The starting design was an antibody Fv modelled against a largely helical face of a ribosomal protein eL8/eL30/eS12/Gadd45 domain-containing protein from the Terrabacteria group. All structures and changes in binding were computed, and none was confirmed by measurement.

Target sequence: MNKGALGLAYAARKVVIGQEEVVKALQKKQLHLVLLATDASDNTTKKIKDKTNTYQIQLIHTHTSLDISSAIGKKNIKVIGIKDKGFSMMLK

Starting design: VH: QVQLVQSGAEVKKPGSSVKVSCKASGGTSKKYMTSWVRQAPGQGLEYLGYIISIYDIINYNEKFKGRVTITADKSTSTAYMELSSLRSEDTAVYYCARTGDPEEGDYSPMAVWGQGTMVTVSS VL: DVVMTQSPLSLPVTLGQPASISCRSSQSLLDNIDYNFLNWFQQRPGQSPRRLIYKDSNRSSGVPDRFSGSGSGTDFTLKISRVEAEDVGVYYCMQSQHSPWTFGQGTKLEIK

Predicted complex (target, then binder):
């Protein structure tokens, strides 16, 4: 994972963190990419896969919660949405 | 130990443009954001925009839309800010500032500042 | 734009005494979890600004522990536990939560 790009995206306030907030941002068409942790629960995984498919937003499901969370200085982050096209291109 | 060294002072006429450079030296990472900030004489600080040169990501303060252009040369670790259609109220010290040390997890803005570049716009 | 209002604008302090600077934002600076995107800068006479505090309460590398930041949502405070001669200068808060990033008007700290 490109942790530097994610860390800078967070500092620039171009990310949305957590299942509830990501779903809200998808509904508002504010996202260009969603990262879903490989170790997220089955319920979270299904919901995020269904919602990203519904709103036609690319989903990356190849990184662990540890990889995603450490990039932004947090713990236990399972879902993160990217609000900026430039950052999304670097994270694909 | 990162240092930001900016280009020298400039005196410009109204209607012209100025391009200020900001060269980074030291450090081992290229994963940083360079921000531009100005300060008119006796006044506070005003944000202009940023660039993340390794990713070609740029953000501008909408107030300066169309007049400010921020670029970078990755091979020389140098960022540039160009302000066009200069007016007397653009007289200020222009600073570059970058994010902290990625190895320390410090991606927060404006950790390290350049020495400033005085731009004087006079007729 | 988010308006950042500092108080006081001028702060004369006796050497060795504490100082406190307030910063209020017109909108919440909290992320959707627990971080406030509020930063503090010091500008000594004739020098470039220096970042003291980021994300509300995190001290930048090399900043003495007599500087501390605290606050929540819209109300933030920078404290200097014991003012020293080198602390003379202008202090700015800056929010980095909302575009565009905006600074407070500054607080001039002087030794009386």
């Amino acid at each position: 994972m490109n942790k530097g790009a994610l860390g800078l995206a967070y500092a620039a306030r171009k990310v949305v963190i957590g299942q509830e907030e990501v779903v809200k941002a998808l509904q508002k068409k504010q996202l260009h990419l969603v990262l879903l942790a490989t170790d997220a629960s089955d319920n979270t995984t299904k919901k995020i896969k269904d919602k990203t498919n519904t709103y036609q937003i690319q989903l990356i499901h190849t990184h662990t919660s540890l990889d995603i969370s450490s990039a932004i200085g947090k713990k236990n982050i399972k879902v993160i949405g990217i609000k900026d096209k430039g950052f999304s291109m670097m994270l694909k | 130990q990162v240092q930001l060294v900016q280009s020298g002072a400039e005196v410009k006429k109204p209607g012209s443009s100025v391009k200020v450079s900001c060269k980074a030296s030291g450090g081992t990472s290229k994963k940083y954001m360079t921000s531009w900030v100005r300060q008119a004489p006796g006044q506070g600080l005003e944000y202009l925009g940023y660039i993340i040169s390794i990713y070609d990501i740029i953000n501008y303060n909408e107030k300066f839309k169309g007049r400010v252009t921020i670029t970078a040369d990755k091979s020389t670790s140098t960022a540039y800010m160009e302000l066009s259609s200069l007016r007397s109220e653009d007289t200020a010290v222009y600073y570059c500032a970058r994010t902290g040390d990625p190895e320390e997890g410090d991606y927060s803005p404006m950790a390290v500042w350049g020495q400033g570049t005085m731009v004087t716009v006079s007729s | 734009d988010v308006v950042m209002t500092q108080s006081p604008l001028s702060l004369p302090v006796t050497l060795g005494q504490p100082a406190s600077i307030s910063c209020r934002s017109s909108q919440s600076l909290l992320d959707n979890i627990d971080y406030n995107f509020l930063n503090w800068f010091q500008q000594r006479p004739g020098q470039s600004p220096r970042r003291l505090i980021y994300k509300d309460s995190n001290r930048s590398s090399g900043v003495p522990d007599r500087f501390s930041g605290s606050g929540s949502g819209t109300d933030f405070t920078l404290k200097i536990s014991r003012v020293e001669a080198e602390d003379v200068g202008v202090y700015y808060c800056m929010q980095s939560q909302h575009s565009p990033w905006t600074f407070g008007q500054g607080t001039k700290l002087e030794i009386k």

Numbering ran sequentially along each chain, with binder residues marked heavy or light. The heavy chain made mostly nonpolar contacts: Ile52, Tyr55 and Ile57 of CDR-H2 covered target Ala5, Leu8, Gly86, Phe87 and Met90, while heavy Tyr107 of CDR-H3 lay across target Gly4, Gly7 and Leu8. The light chain engaged a more polar region around target Tyr10, Arg13 and Lys74. Each variant was made from, and compared with, the best design so far, termed the incumbent.

## Light Trp101Met

Light Trp101Met, in CDR-L3, underperformed the starting design in silico. The tryptophan had only grazed target Ala11 and Ala12, yet the variant could not be placed reliably. The ring may have supported the neighbouring loops, though its target contacts offered little explanation.

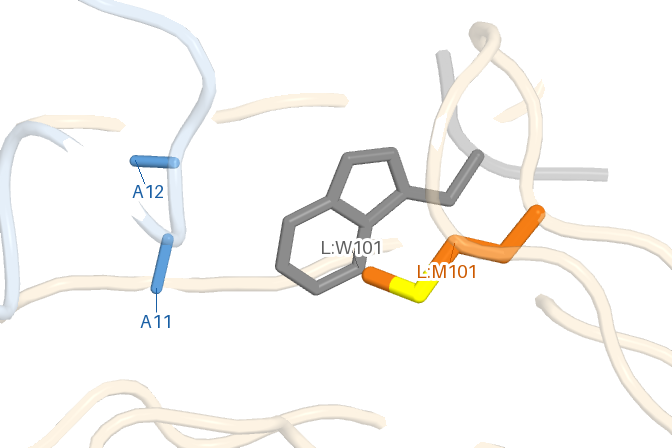
Light Trp101Met is shown with the old side chain in gray, the new in orange, and target Ala11 and Ala12 in blue. Throughout, dashed lines are the polar contacts of just the one model drawn; only those that persist from model to model count as bonds in the text.

## Heavy Ile52Leu

In CDR-H2, heavy Ile52Leu underperformed in silico. Isoleucine had rested against target Leu8 and Phe87, whereas leucine yielded no dependable binding geometry. Since the two are hydrophobic isomers, the position of the branch probably mattered.

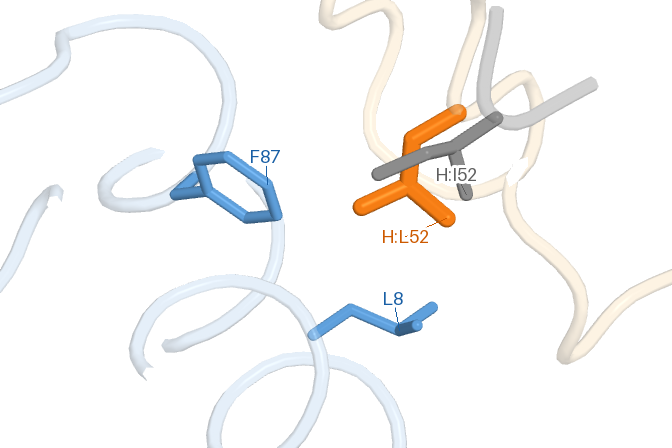
Heavy Ile52Leu is laid onto the earlier design's pose, beside target Leu8 and Phe87.

## Heavy Ile52Phe

The variant carrying heavy Ile52Phe also underperformed in silico. Its placement was uncertain, suggesting that a larger, rigid ring could not reproduce the fit of isoleucine against target Leu8 and Phe87.

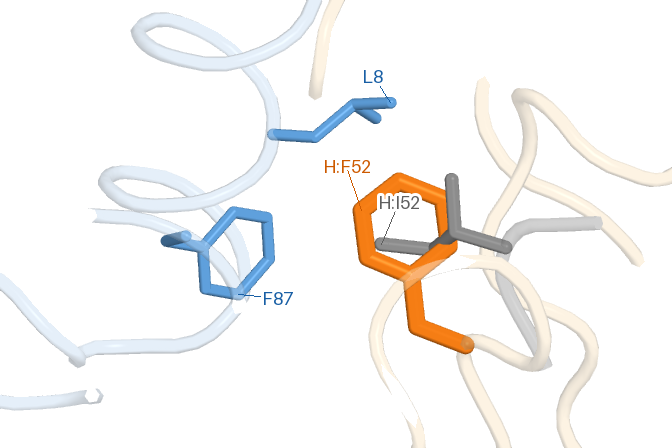
Heavy Ile52Phe appears with target Leu8 and Phe87.

## Heavy Lys31Asp

Heavy Lys31Asp, in CDR-H1, far outperformed the starting design in silico and became the incumbent. Lysine had merely brushed target Asn2, Gly4 and Leu8, while aspartate settled against Gly4. A short acidic side chain plausibly suited the start of this target helix, where the helix dipole favors negative charge.

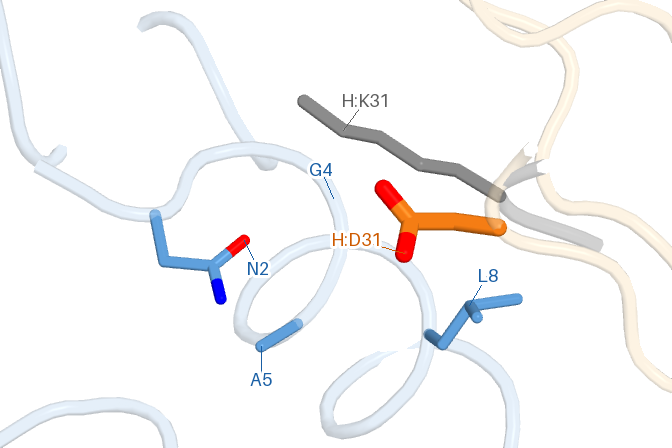
Heavy Lys31Asp is shown beside target Asn2, Gly4, Ala5 and Leu8.

## Light Asp34Gly

With light Asp34Gly in CDR-L1, the design outperformed the incumbent in silico, and the mutation was carried forward. The aspartate's initial salt bridge to target Lys74 was already absent in the incumbent, and glycine likewise made no persistent contact. Contacts therefore did not explain the gain, although glycine may have eased the loop's backbone conformation.

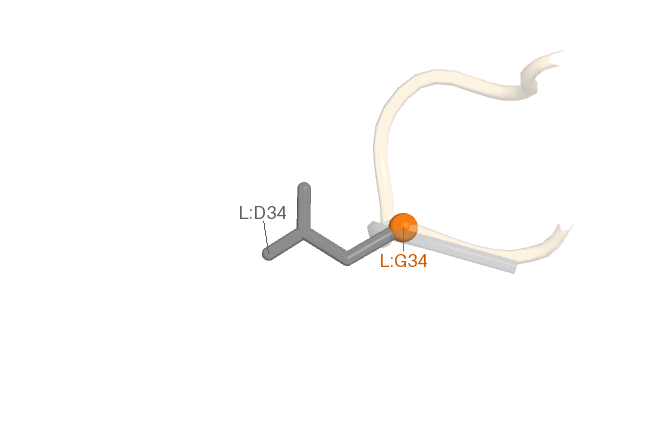
Light Asp34Gly is shown with no target residue close enough to draw.

## Heavy Tyr32Met

Heavy Tyr32Met underperformed in silico. Both side chains at this CDR-H1 position only skimmed target Leu8, so any cost of losing the ring may have arisen within the antibody.

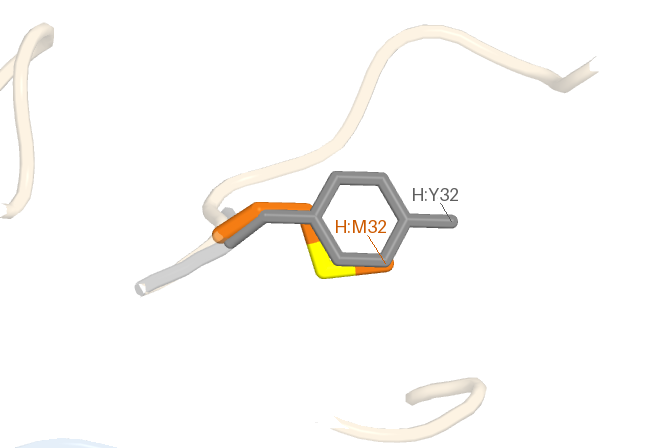
Heavy Tyr32Met appears without target residues, none being near enough to draw.

## Heavy Tyr55His

Heavy Tyr55His underperformed by a wide margin in silico. The CDR-H2 tyrosine had hydrogen-bonded to target Asn2 and lain against Ala5 and Met90, whereas histidine kept only Met90. The smaller, more polar ring apparently could not bridge the two target helices.

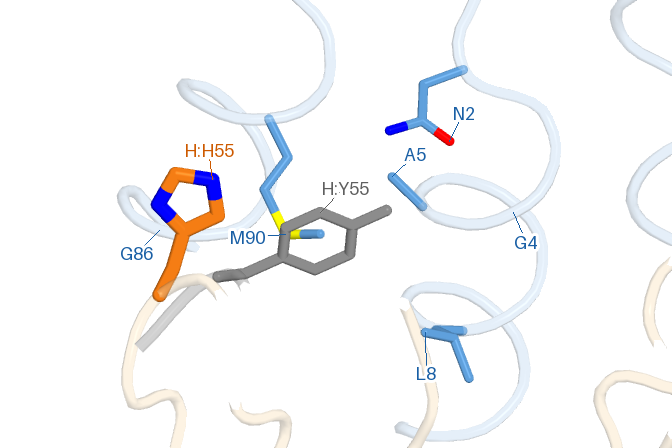
Heavy Tyr55His is shown among target residues including Asn2, Ala5 and Met90.

## Heavy Ile57Leu

The CDR-H2 mutation heavy Ile57Leu underperformed in silico. Leucine retained target Phe87 but exchanged Gly86 for Lys14. Nearby, heavy Ile54 gained contact with target Ala5, Leu8 and Met90, while heavy Ile52 lost target Leu8, and heavy Tyr55 lost target Ala5 and its hydrogen bond to Asn2. Altered branching seemed to shift the whole loop at a net cost.

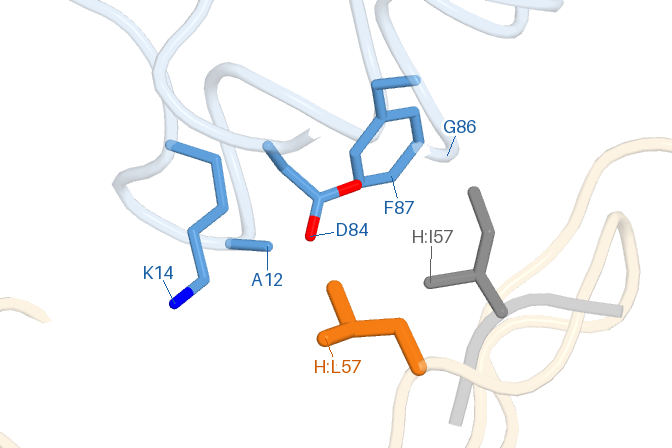
Heavy Ile57Leu appears with target Ala12, Lys14, Asp84, Gly86 and Phe87.

## Light Trp101Tyr

In silico, light Trp101Tyr underperformed the incumbent. Either ring made only glancing contact with target Ala11. Elsewhere, heavy Met33 reached target Ala12 and heavy Tyr55 gained a hydrogen bond to the target Ala5 backbone. These additions did not explain the decline, which, alongside the methionine result, suggested a structural role for tryptophan's bulk.

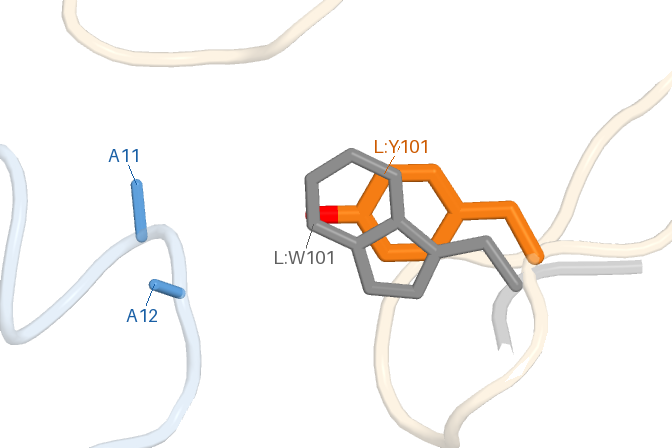
Light Trp101Tyr is shown near target Ala11 and Ala12.

## Light Asp31Ser

Light Asp31Ser, in CDR-L1, greatly underperformed in silico. In the incumbent, aspartate hydrogen-bonded to target Tyr10 and formed a salt bridge with Arg13; with serine, no reliable complex emerged. A short, neutral hydroxyl presumably could not replace a carboxylate serving both roles.

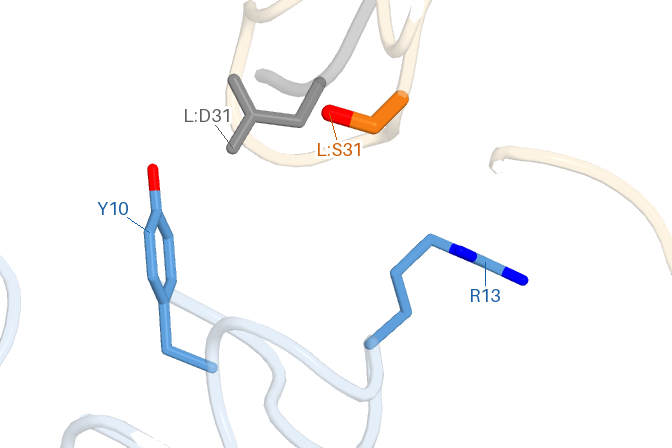
Light Asp31Ser appears beside target Tyr10 and Arg13.

## Light Tyr35Asp

Light Tyr35Asp, also in CDR-L1, outperformed the incumbent in silico and was retained. Tyrosine had leaned on target Tyr10 and Lys74 and hydrogen-bonded to the Gly73 backbone. Aspartate instead made a hydrogen bond to target Tyr10 and a salt bridge with Lys74. This pairing appeared to outweigh the loss of both the ring's contacts and a hydrogen bond between the light Ile33 backbone and target Lys74.

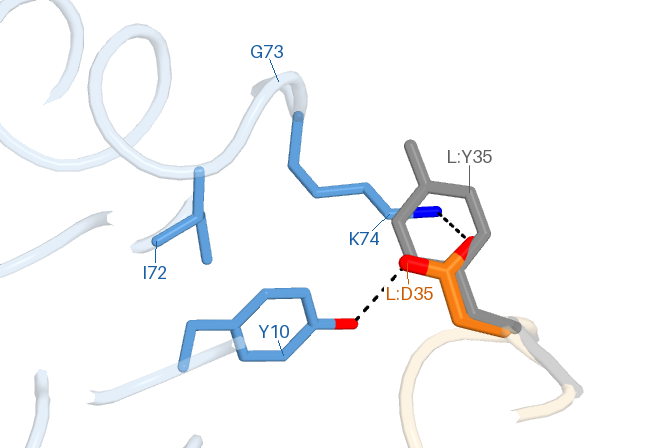
Light Tyr35Asp is shown with target Tyr10, Ile72, Gly73 and Lys74.

## Light Asp35Trp

At the same position, light Asp35Trp underperformed in silico. Tryptophan lay against target Tyr10 and Lys74 without aspartate's polar bonds. The light Ile33 backbone regained its hydrogen bond to target Lys74, and heavy Tyr55 added one to the target Ala5 backbone. Even so, charge again seemed more useful here than aromatic surface.

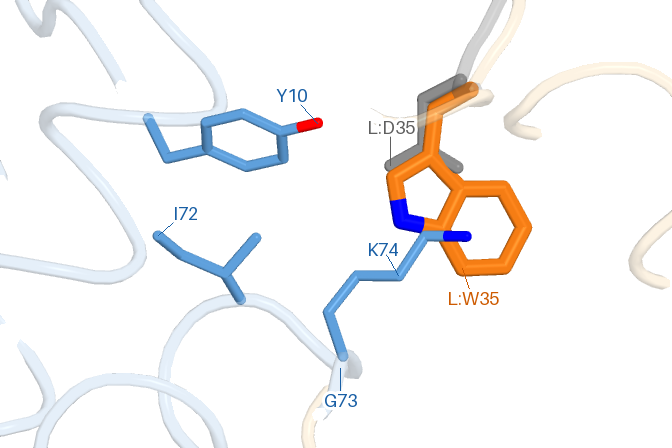
Light Asp35Trp appears with target Tyr10, Ile72, Gly73 and Lys74.

## Heavy Tyr55Val

Heavy Tyr55Val underperformed severely in silico. Valine contacted target Gly86, Phe87 and Met90 but no longer reached Asn2 or Ala5. Heavy Met33, Ile54 and Ile57 gained target Ala12, Met90 and Lys14, respectively. Meanwhile, packing was lost between heavy Ile52 and target Leu8, heavy Ile57 and target Gly86, and light Gln97 and target Arg13. Like histidine, valine was probably too short to span the helices.

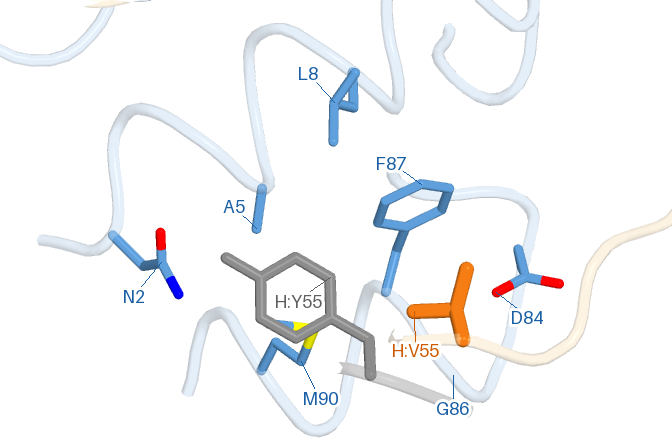
Heavy Tyr55Val is shown among target residues including Asn2, Ala5, Gly86, Phe87 and Met90.

## Heavy Ile52Lys

With heavy Ile52Lys, the design underperformed sharply in silico. No trustworthy placement was obtained. Burying a charge against target Leu8 and Phe87 would be costly, which may explain why the penalty exceeded those for leucine and phenylalanine.

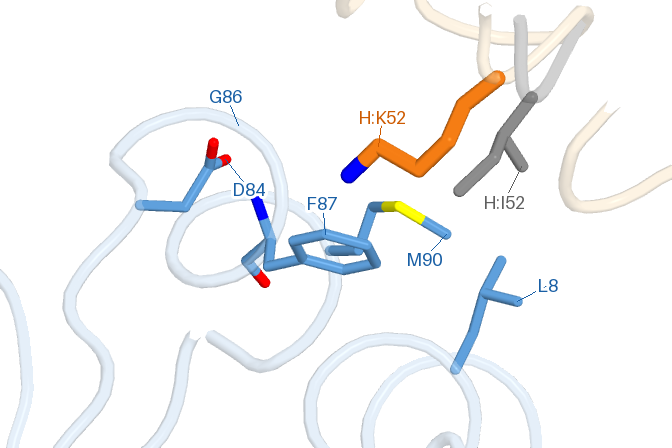
Heavy Ile52Lys appears with target Leu8, Asp84, Gly86, Phe87 and Met90.

## Heavy Tyr55Phe

Heavy Tyr55Phe underperformed in silico. Phenylalanine preserved the contacts with target Ala5 and Met90 but lacked the hydroxyl that bonded to Asn2. The decline was milder than with histidine or valine, implying that both ring and hydroxyl contributed.

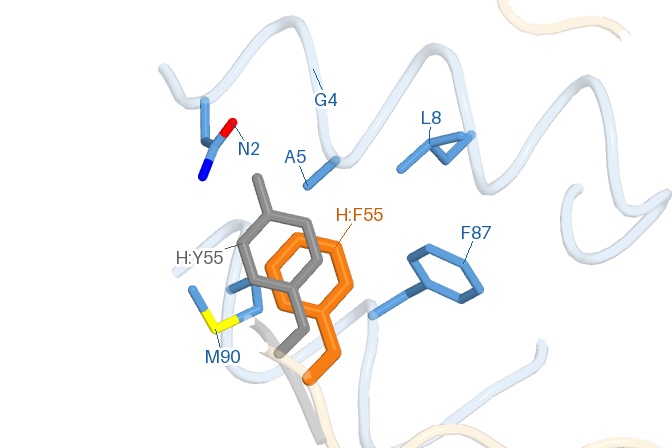
Heavy Tyr55Phe is shown among target residues including Asn2, Ala5 and Met90.

## Heavy Tyr32His

Heavy Tyr32His roughly matched the incumbent in silico and was not adopted. Histidine, like tyrosine, made only marginal contact with target Leu8. Given the methionine result, a flat ring may have been what the loop required.

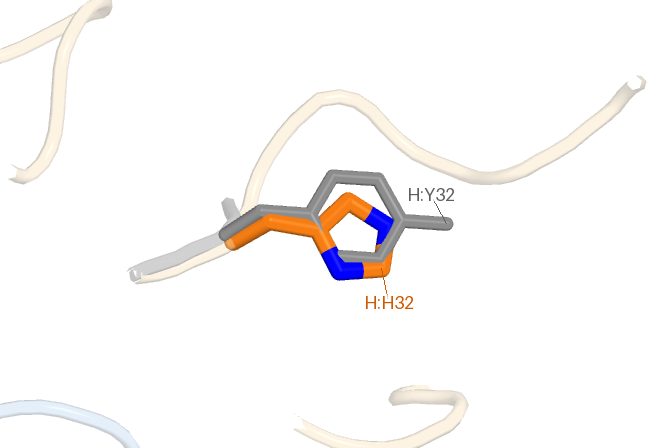
Heavy Tyr32His is shown with no target residue within drawing distance.

## Heavy Asp31Leu

The heavy Asp31Leu variant underperformed in silico. Leucine gave up the contact with target Gly4 and found no lasting replacement. The earlier gain at this position thus probably owed something to aspartate itself, beyond the removal of lysine.

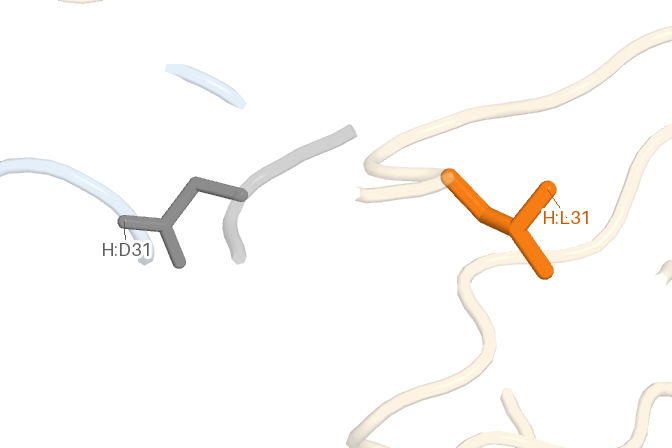
Heavy Asp31Leu is shown with the old binder laid onto the new pose and no target residue near enough to draw.

## The resulting design and the target's preferences

The highest-ranked design combined heavy Lys31Asp, light Asp34Gly and light Tyr35Asp, and far outperformed the starting design in silico.

Final design: VH: QVQLVQSGAEVKKPGSSVKVSCKASGGTSKDYMTSWVRQAPGQGLEYLGYIISIYDIINYNEKFKGRVTITADKSTSTAYMELSSLRSEDTAVYYCARTGDPEEGDYSPMAVWGQGTMVTVSS VL: DVVMTQSPLSLPVTLGQPASISCRSSQSLLDNIGDNFLNWFQQRPGQSPRRLIYKDSNRSSGVPDRFSGSGSGTDFTLKISRVEAEDVGVYYCMQSQHSPWTFGQGTKLEIK

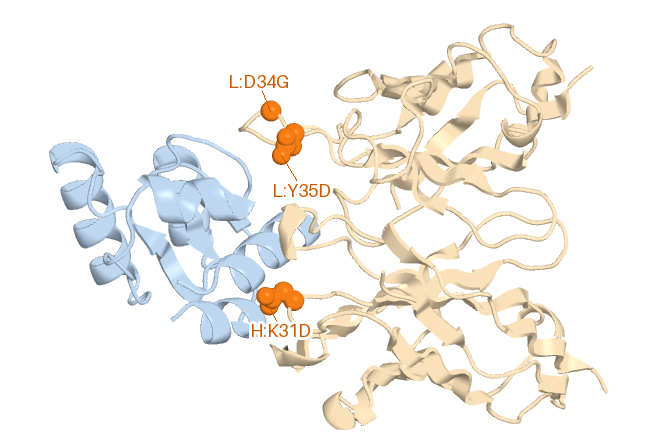
The final complex is shown with the target in pale blue, the binder in pale orange and the side chains that differ from the start as orange spheres.

On the target's nonpolar patch, the predictions favored closely fitted side chains: β-branched heavy Ile52 and Ile57 against target Leu8, Gly86 and Phe87, and heavy Tyr55, with its ring across target Ala5 and Met90 and its hydroxyl at Asn2. On the basic patch they favored carboxylates, with light Asp31 and Asp35 pairing with target Arg13 and Lys74, respectively, and each bonding to Tyr10. Heavy Tyr107 and light Asn32, Ile33, Phe37 and Gln97 also lined the interface but were not varied.

At the margins, the predictions preferred aspartate at heavy 31, an aromatic ring at heavy 32, glycine at light 34 and tryptophan at light 101. They disfavored lysine at heavy 31 or 52, reshaping heavy Ile52 or Ile57, trimming heavy Tyr55, and replacing the aspartates at heavy 31, light 31 or light 35 with neutral side chains.